Binder edits against a LysR-family helix-turn-helix protein

The target is a regulatory helix-turn-helix protein of the LysR family from Cupriavidus sp. YR651; the sequence shown may be only one domain of it.

Target sequence: MDKLREMEIFVAIVDRGSLTAASEKLGMSTPAVLRALNSLEARLGAQLLVRTPRAVRLTEAATSYLEACRRILVAVTAAEDCVTESFRKNPHLQSVDA

Starting binder: MEEEEEEDEEEKEELREQIRQAIAAINMAIRILREARFDLKREIRKEKMSEPVKREIEEVFEELDRLIERYERQRERLRRMLRGV

The two are predicted to dock like this:
């Protein structure tokens, strides 16, 4: 799993407020979402999220990481949209890498 | 006969313009990614982040660079196509 996908998973957990809701949005199993979060937290040496009965809460360590994730993902999405829109109008310009 | 030749040349010019527009879209995508990388690098220097968090974000720069390289290869393919039209 690449790091951009891990960022997407993390942001989805924060935005949706639970692992289950994030997994539904992402089309992933909840165990796979949890595994990605655990892997990320292990590399950081810190918890990013604390789950409570009401919600998922950010730790202090997570705040700047989350802000970076959002900025990167907005940029990646915007770049992809530019290219996708151009090829949707002209699909014959897409090529399969040999 | 001359109408067919004019339509053929008009179709080729339209294809050239479509290729140019695709190249411009790829150039914009590359610019967006490079600007995000630059802006985020400046923000990392300003903020108090733990070293592991900073390293995690900086490793994403390598993935952004790989994405830029894929767009650069796609742009080169389109430039070759444009030369052949």
């Amino acid at each position: 799993m690449d790091k951009l996908r891990e960022m997407e998973i993390f942001v989805a957990i924060v935005d949706r407020g639970s692992l289950t809701a994030a997994s539904e949005k992402l089309g992933m199993s909840t165990p796979a979402v949890l595994r990605a979060l655990n892997s990320l937290e292990a590399r950081l040496g810190a918890q990013l999220l604390v789950r409570t009965p009401r919600a998922v809460r950010l730790t202090e360590a997570a705040t700047s990481y989350l802000e970076a994730c959002r900025r990167i993902l907005v940029a990646v999405t915007a770049a992809e949209d530019c290219v996708t829109e151009s090829f949707r109008k002209n699909p014959h310009l897409q090529s399969v890498d040999a | 006969m001359e109408e067919e030749e004019e339509e053929d040349e008009e179709e080729k010019e339209e294809l050239r313009e479509q290729i140019r527009q695709a190249i411009a879209a790829i150039n914009m995508a590359i610019r967006i990614l490079r600007e995000a990388r630059f802006d985020l690098k400046r923000e990392i220097r300003k903020e108090k982040m733990s070293e592991p968090v900073k390293r995690e974000i900086e490793e994403v720069f390598e993935e952004l660079d790989r994405l830029i390289e894929r767009y650069e290869r796609q742009r080169e393919r389109l430039r070759r196509m444009l030369r052949g039209v």

Structures and binding outcomes alike are computed from models, and none of them has been tested at the bench.

1. The first round makes Ala22Val/Glu56His. On the binder's first helix, Ala22 only grazes the target's Ser86, Phe87 and Leu93. On its second helix, Glu56 forms salt bridges with the target's Lys3 and Arg43 and lies against Leu40, Leu44 and Tyr65, but it also sits near the like-charged Glu6. The Ala22Val/Glu56His variant's predicted binding to the target outperforms the starting design's. Val22 now rests firmly on Ser86, Phe87 and Asn90, while His56 gives up the salt bridges, keeps Lys3, Leu40, Leu44 and Tyr65, and hydrogen-bonds to Tyr65. Losing the repulsion from Glu6 may help, though the two edits are not separated. Both enter the template.

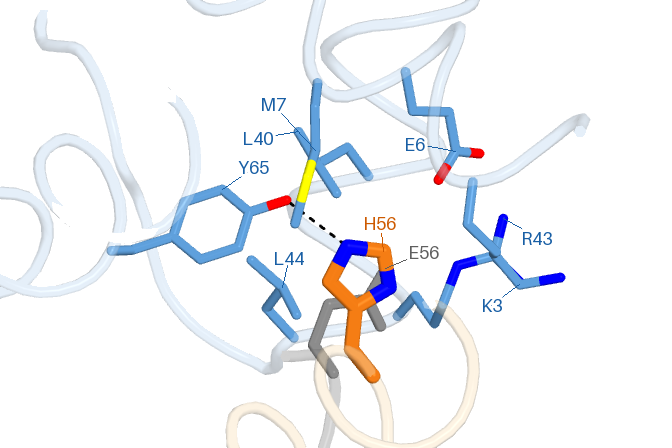
Glu56His with the target's Lys3, Glu6, Arg43, Leu44 and Tyr65 among the residues drawn; the old side chain is gray, the new one orange and the target blue. Here and below, any dashes link polar atoms that lie close in one sampled model; the text goes by what most predictions agree on, which may be fewer bonds.

2. Next comes Ala25Glu/Val60Ile/Glu63Asp. Ala25 sits against the target's Cys82, and Val60 against Lys3, Leu4, Met7 and Ile72. Glu63 touches Met1 and Lys3 and hydrogen-bonds to the backbone of Lys3 and Leu4. The edits are predicted to render the binder less potent than the template at binding the target. Glu25 shifts to Ser86, Ile60 keeps only Lys3 and Ile72, and Asp63 loses its hydrogen bonds while lying near Asp2, a like charge. The shorter acid may simply reach less well, but the loss belongs to the set. The template is unchanged.

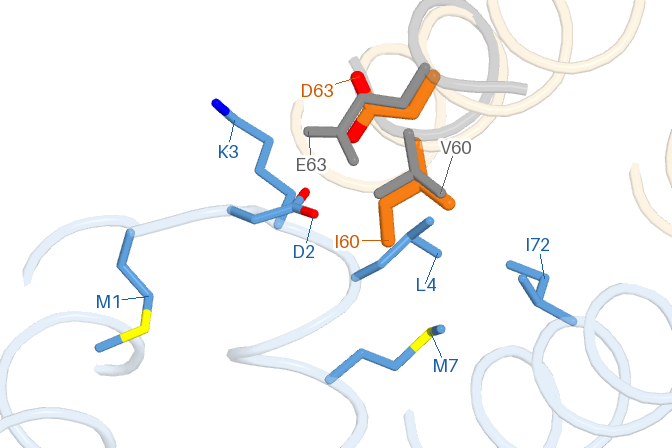
Val60Ile and Glu63Asp, with the target's Asp2, Lys3, Leu4, Met7 and Ile72 among the residues drawn.

3. This round tries Leu40Phe/Pro52Met/Leu78Phe. Leu40, on the first helix, rests on the target's Ala68 and Ile72; Pro52, at the start of the second, rests on Leu44; Leu78, further along, has no steady partner. If you make these edits in this binder, predicted binding to the target goes down. Phe40 keeps both its neighbors, Met52 adds Gly45, and Phe78 reaches Phe87 and Asp97. Elsewhere, Val22 loses Ser86 and Asn90. The contacts gained give no clear account of the decline, and the template stays as it was.

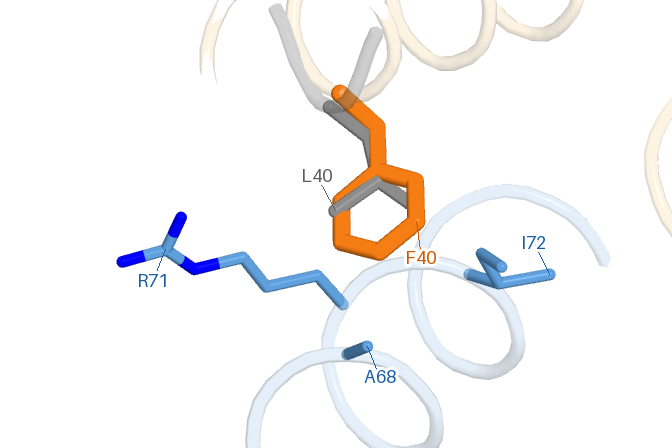
Leu40Phe beside the target's Ala68, Arg71 and Ile72.

4. Ile19Val/Ile57Tyr/Leu67Ile follows. Ile19 lies on the target's Leu93 from the first helix. On the second, Ile57 makes only slight contact with Ala68, and Leu67 only slight contact with Val76. The way I see it, this set is a predicted gain for binding. Val19 keeps Leu93, Ile67 has just a light touch on Leu4, and Tyr57 settles against both Tyr65 and Ala68. The larger aromatic surface at 57 is a plausible contributor, though no variant isolates it. All three edits join Val22 and His56 in the template.

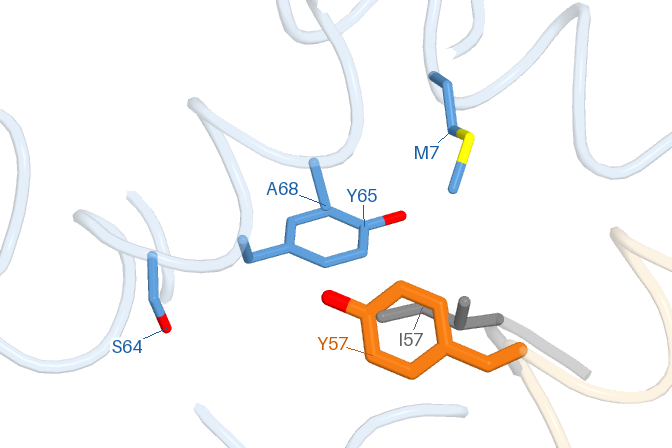
Ile57Tyr with the target's Met7, Ser64, Tyr65 and Ala68.

5. The edits here are His56Asn/Tyr71Phe/Gln74Leu, all on the second helix. His56 touches the target's Lys3, Leu44 and Tyr65 and hydrogen-bonds to Tyr65; Tyr71 rests on Val83, and Gln74 on Phe87. The modelled grip of this variant on the target loosens greatly. Asn56 keeps Leu44 and Tyr65 but loses Lys3 and the hydrogen bond. Phe71 gains Ala79 and Glu80, and Leu74 stays on Phe87. The smaller side chain at 56 may cover too little, though its share of the loss is unknown. None of the edits is kept.

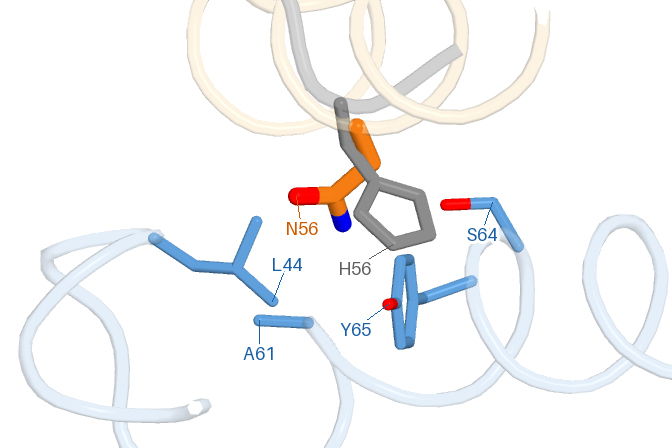
His56Asn near the target's Leu44, Ala61, Ser64 and Tyr65, with the old binder laid onto the new pose.

6. Now Ile26Leu/His56Glu. Ile26 sits on the target's Val83 from the first helix, while His56 has the Lys3, Leu44 and Tyr65 contacts just described. The Ile26Leu/His56Glu variant's predicted binding to the target underperforms the template's. Leu26 stays on Val83. Glu56 recovers salt bridges to Lys3 and Arg43 and touches Leu40 again, but returns to the neighborhood of Glu6; meanwhile Glu63 loses its hydrogen bonds to the backbone of Lys3 and Leu4. Nearby like charge may offset some of the benefit of the salt bridges. His56 and Ile26 remain in the template.

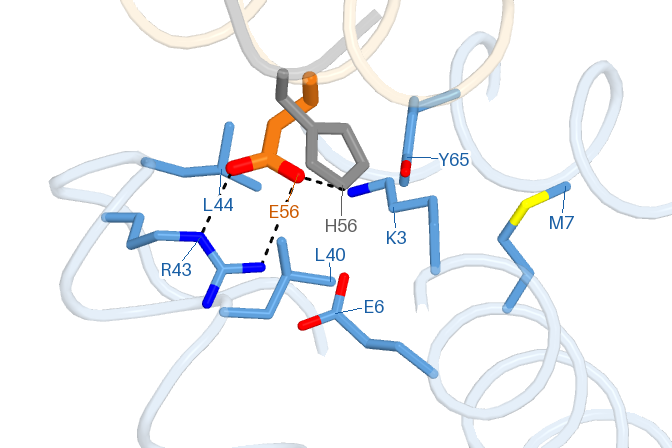
His56Glu with the target's Lys3, Glu6, Leu40, Arg43, Leu44 and Tyr65 among the residues drawn.

7. Leu33Tyr/His56Glu pairs the same acid with a different partner. Leu33, on the first helix, lies against the target's Val76 and Ala79; His56 is as before. Relative to the template, these edits are expected to render the binder less potent at binding the target. Tyr33 keeps both hydrophobic contacts and adds a hydrogen bond to Glu80, and Glu56 again makes its salt bridges beside Glu6. Glu63 again loses its backbone hydrogen bonds, which may be part of the cost. The template does not change.

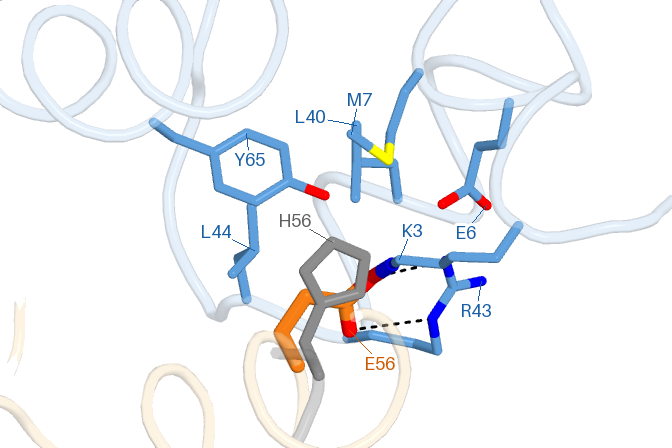
His56Glu in the second pairing, with the target's Lys3, Glu6, Arg43 and Tyr65 among the residues drawn.

8. Glu47Gly/His56Gln changes the loop between the helices as well as position 56. Glu47 has only a faint contact with the target's Ser64; His56 touches Lys3, Leu44 and Tyr65. If you make both edits in this binder, predicted binding to the target goes down sharply. Gly47 touches nothing steadily. Gln56 keeps Leu44 and Tyr65 and hydrogen-bonds to the backbone of Ala61, but loses Lys3 and its hydrogen bond to Tyr65. Glycine may also loosen the loop, an inference the contacts cannot confirm. Both edits are dropped.

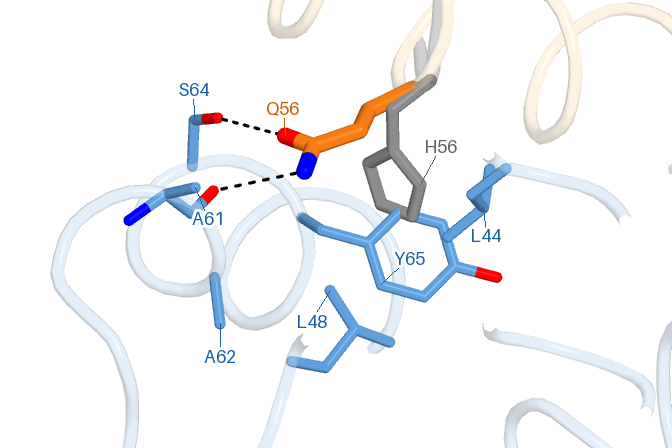
His56Gln near the target's Leu44, Leu48, Ala61, Ser64 and Tyr65, among others, with the old binder laid onto the new pose.

9. Gln21Met/Glu63Val/Tyr71His comes next. Gln21 brushes the target's Asn90. Glu63 touches Asp2, Lys3 and Leu4 and hydrogen-bonds to the backbone of the latter two; Tyr71 rests on Val83. The way I see it, this set is a predicted loss for binding. Met21 has no steady contact and His71 stays on Val83. Val63 still lies on Lys3 and Leu4, and no longer brings a negative charge near Asp2, but it cannot replace the side-chain hydrogen bonds. That may explain part of the result. The template keeps its original three residues.

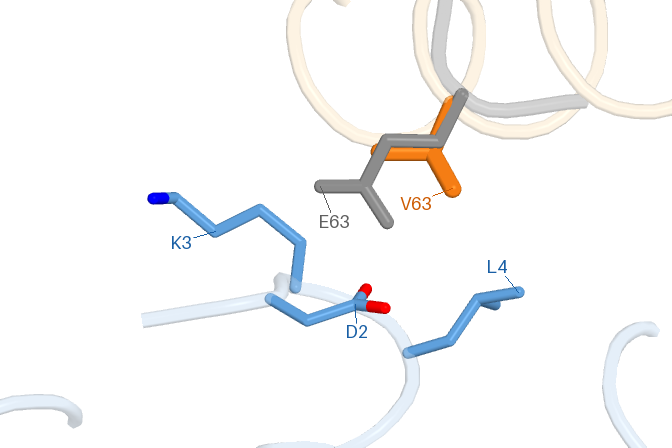
Glu63Val beside the target's Asp2, Lys3 and Leu4.

10. In Val22Ser/Val60Trp, Val22 starts on the target's Ser86, Phe87 and Asn90, and Val60 on Lys3 and Met7. The predicted grip of this variant on the target loosens greatly. Ser22 trades its packing for a hydrogen bond to Ser86. Trp60 spreads over Met7, Tyr65, Ala68, Cys69 and Ile72 but leaves Lys3, and His56 loses Lys3 too. The tryptophan may be too bulky here despite its many neighbors. Neither edit is carried forward.

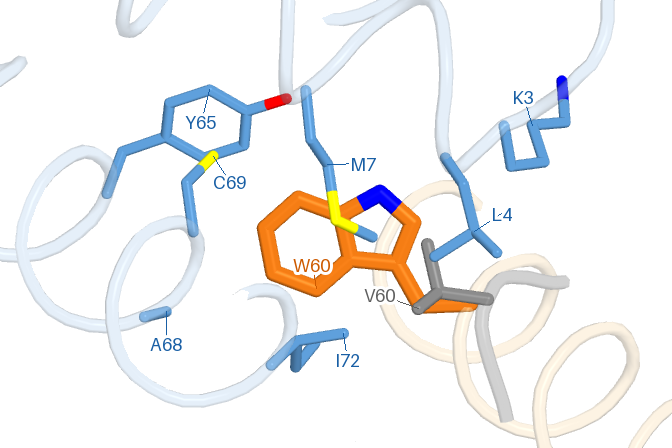
Val60Trp with the target's Lys3, Met7, Tyr65, Ala68, Cys69 and Ile72 among the residues drawn.

11. Glu47Gly/His56Gln/Gln74Leu adds a third edit to an earlier pair. Glu47 barely meets the target's Ser64, His56 holds Lys3, Leu44 and Tyr65, and Gln74 sits on Phe87. The triple variant's predicted binding to the target falls far short of the template's. Gly47 is again without a partner, Gln56 keeps only Leu44 and Tyr65, and Leu74 adds Val96 to Phe87. The extra hydrophobic contact at 74 evidently does not rescue the set in the model. The template stands.

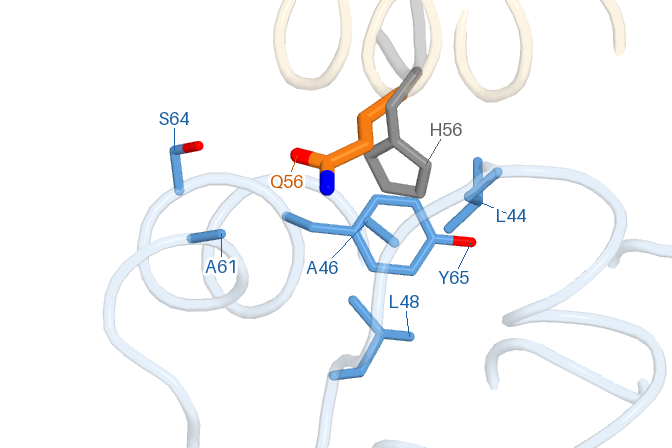
His56Gln near the target's Leu44, Ala46, Ala61, Ser64 and Tyr65, among others, with the old binder laid onto the new pose.

12. His56Arg/Arg83Ala puts a positive charge at 56, where His56 touches the target's Lys3, Leu44 and Tyr65. Arg83, near the end of the second helix, has no steady contact. Relative to the template, these edits are predicted to make the binder much less potent at binding the target. Arg56 keeps Leu44 and Tyr65 but loses Lys3 and the hydrogen bond to Tyr65; Ala83 also touches nothing. Repulsion from the nearby Lys3 and Arg43 is a likely factor. His56 and Arg83 stay.

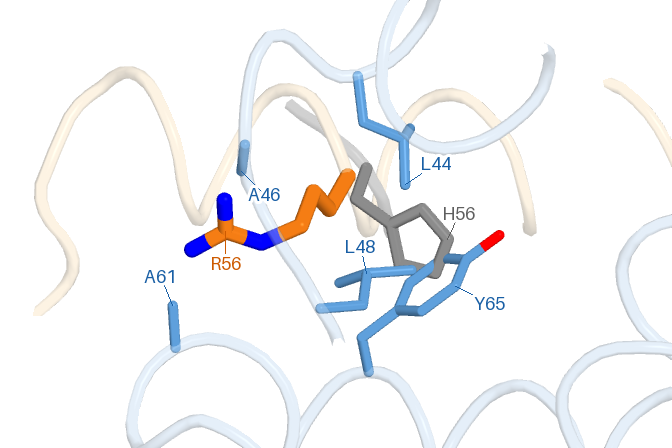
His56Arg near the target's Leu44, Ala46, Leu48, Ala61 and Tyr65, with the old binder laid onto the new pose.

13. Ala25Glu/Ala29Arg/Val53Ala alters both helices. Ala25 rests on the target's Cys82, Ala29 on Ala79, and Val53 on Leu44. If you make these edits in this binder, predicted binding to the target drops a long way. Glu25 hydrogen-bonds to Thr84 and touches Phe87, and Arg29 hydrogen-bonds to the backbone of Ala79 and Cys82, while Ala53 barely reaches Leu44. Large charged side chains may disturb a surface that suited small alanines, whatever polar contacts they gain. The template is untouched.

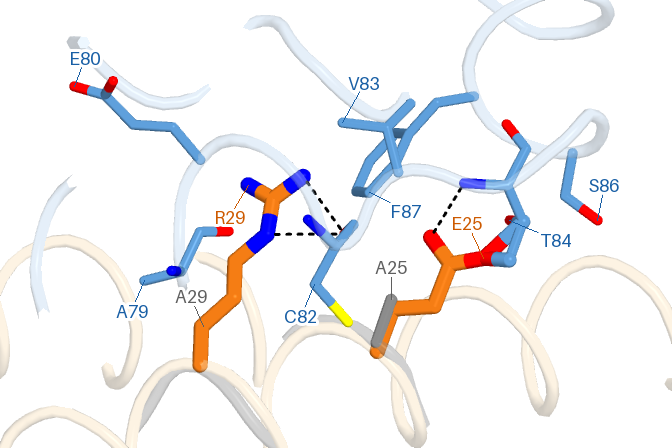
Ala25Glu and Ala29Arg with the target's Ala79, Cys82, Thr84 and Phe87 among the residues drawn.

14. Met28Lys/His56Asn/Gln74Leu begins from Met28 on the target's Cys82, His56 on Lys3, Leu44 and Tyr65, and Gln74 on Phe87. The way I see it, this is a predicted loss for binding. Lys28 still lies on Cys82, and Leu74 touches Phe87 and Val96. Asn56 retains only Leu44, so the smaller side chain again gives up Lys3 and the hydrogen bond to Tyr65, a plausible part of the cost. All three edits are set aside.

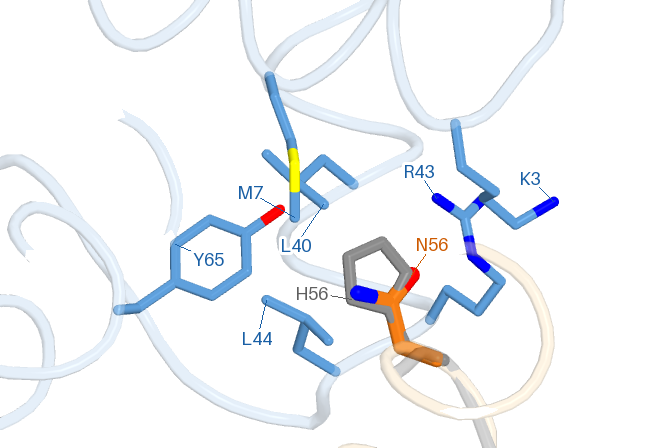
His56Asn with the target's Lys3, Leu40, Arg43, Leu44 and Tyr65 among the residues drawn.

15. Val19Ile/Phe38Ala/Asp65Ser restores the starting residue at 19, where Val19 rests on the target's Leu93. Phe38 and Asp65 have no steady target contact. The modelled grip of this variant on the target neither tightens nor loosens appreciably. Ile19 stays on Leu93, and Ala38 and Ser65 remain without partners. Two similar aliphatic side chains at 19 may well be interchangeable. With no gain, the template keeps Val19, Phe38 and Asp65.

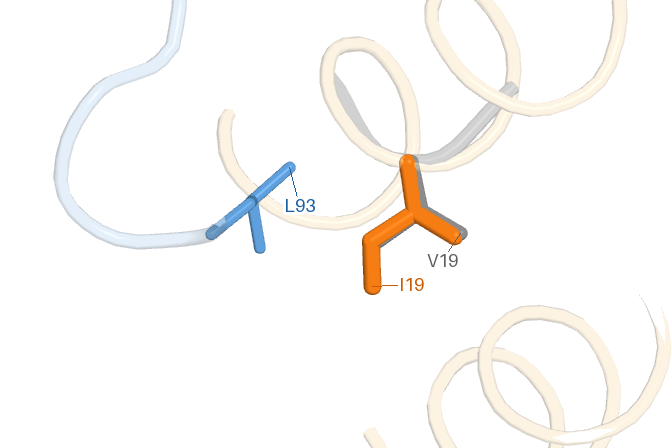
Val19Ile beside the target's Leu93.

16. Ser50Leu/His56Asp pairs a loop edit with a short acid. Ser50 lightly touches the target's Leu44; His56 contacts Lys3, Leu44 and Tyr65. The Ser50Leu/His56Asp variant's predicted binding to the target is far below the template's. Leu50 loses its slight contact. Asp56 gains a salt bridge with Arg43 and keeps a hydrogen bond to Tyr65, but no longer meets Lys3. Its short side chain may cover less of the site, and an exposed leucine may add nothing. Neither edit is retained.

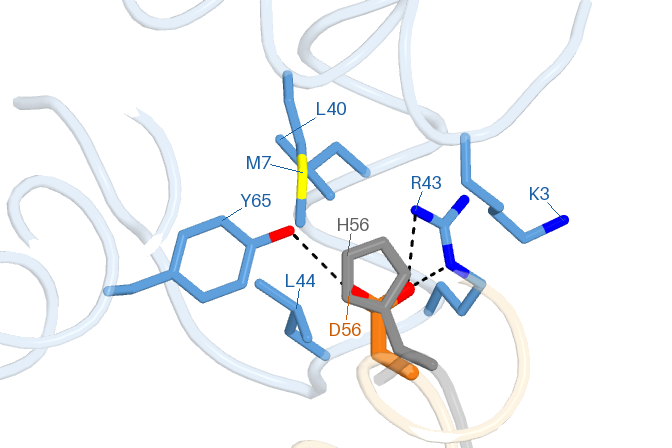
His56Asp with the target's Lys3, Arg43, Leu44 and Tyr65 among the residues drawn.

17. Leu33Phe/Arg70Lys changes Leu33, which sits on the target's Val76 and Ala79, and Arg70, which has no steady partner. These edits are predicted to render the binder less potent than the template at binding the target. Phe33 keeps the same two neighbors and Lys70 still has none. The contacts therefore do not explain the loss; a bulkier ring fitting poorly at 33 is one possibility. Leu33 and Arg70 stay.

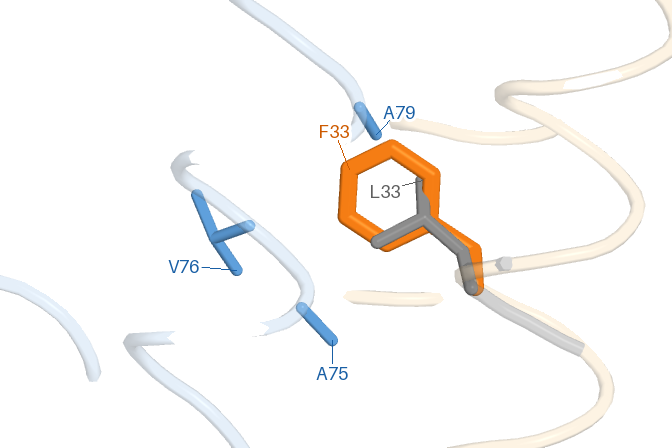
Leu33Phe with the target's Ala75, Val76 and Ala79.

18. Leu15Phe/Ala36Gly affects two light contacts on the first helix: Leu15 with the target's His92 and Leu93, and Ala36 with Ala75. If you make these edits in this binder, predicted binding to the target stays put. Phe15 rests more firmly on Leu93, and Gly36 only grazes Ile72 and Ala75. Gln18 loses its hydrogen bond to His92 while Gln74 gains one to Asp97, so gains and losses may cancel. The template remains the same.

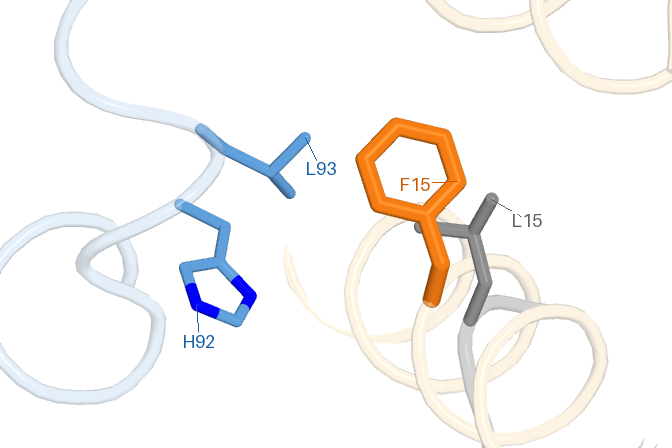
Leu15Phe beside the target's His92 and Leu93.

19. Ser50Val/Val60Trp returns tryptophan to 60, where Val60 touches the target's Lys3 and Met7; Ser50 has its slight contact with Leu44. The way I see it, this pair is a large predicted loss for binding. Val50 touches nothing steadily. Trp60 covers Met7, Tyr65, Ala68 and Ile72 but not Lys3, and His56 again loses Lys3. Excess bulk at 60 remains a reasonable inference. Both edits are rejected.

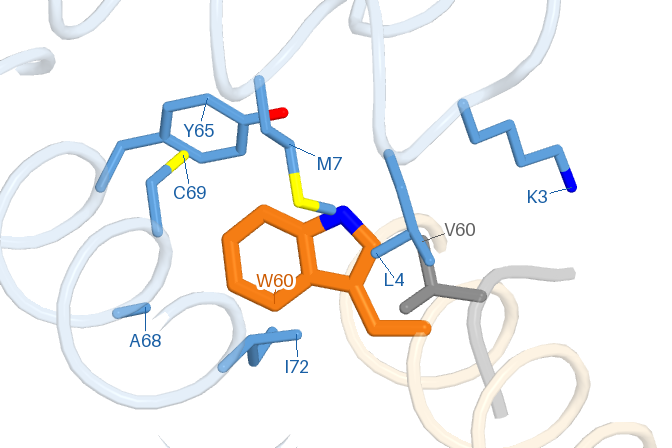
Val60Trp in the second pairing, with the target's Lys3, Met7, Tyr65, Ala68 and Ile72 among the residues drawn.

The best design overall is the template set in round 4. It carries Ile19Val, Ala22Val, Glu56His, Ile57Tyr and Leu67Ile, and is predicted to bind better than the starting binder.

Final binder: MEEEEEEDEEEKEELREQVRQVIAAINMAIRILREARFDLKREIRKEKMSEPVKRHYEEVFEELDRIIERYERQRERLRRMLRGV

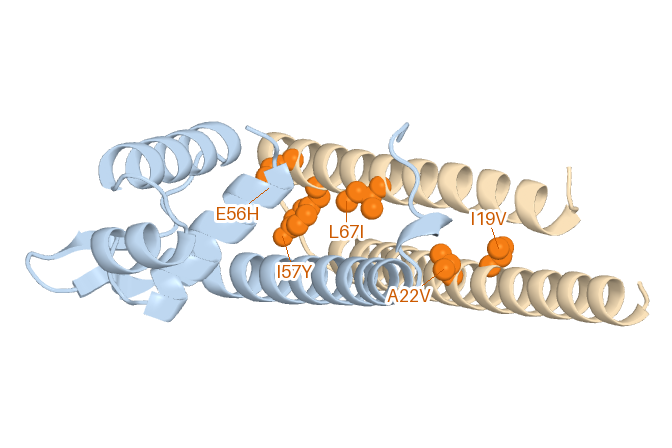
The whole final complex, with the target pale blue, the binder pale orange and the side chains that differ from the start shown as orange spheres.

What this target wants, as far as the predictions show, is a binder with two helices that fit closely and carry charge only where it has a partner. On the first helix, the predictions favor small or aliphatic side chains: Val22 against Ser86, Phe87 and Asn90, Ala25 by Cys82, Ala29 by Ala79, and Leu33 on Val76 and Ala79. Both sets with Glu25 fare worse, as do both with an aromatic residue at 33. Position 19 seems to accept either valine or isoleucine on Leu93.

On the second helix, position 56 is the most thoroughly tried. Histidine, touching Lys3, Leu44 and Tyr65, is favored over glutamate, asparagine, glutamine, arginine and aspartate, although every comparison includes another edit. Tyr57 suits Tyr65 and Ala68. Val60 looks better left modest in size, since both sets with tryptophan lose heavily. Glu63 is worth keeping for its hydrogen bonds to the backbone of Lys3 and Leu4, even with Asp2 close by; the sets with aspartate or valine there both do worse.

The predictions advise against trading these fitted residues for bulk or charge just because the new side chain finds more neighbors. They also give no support to hydrophobic residues at loop position 50 or to leucine at 74. Because edits came in groups, these are leanings about single positions, not proofs.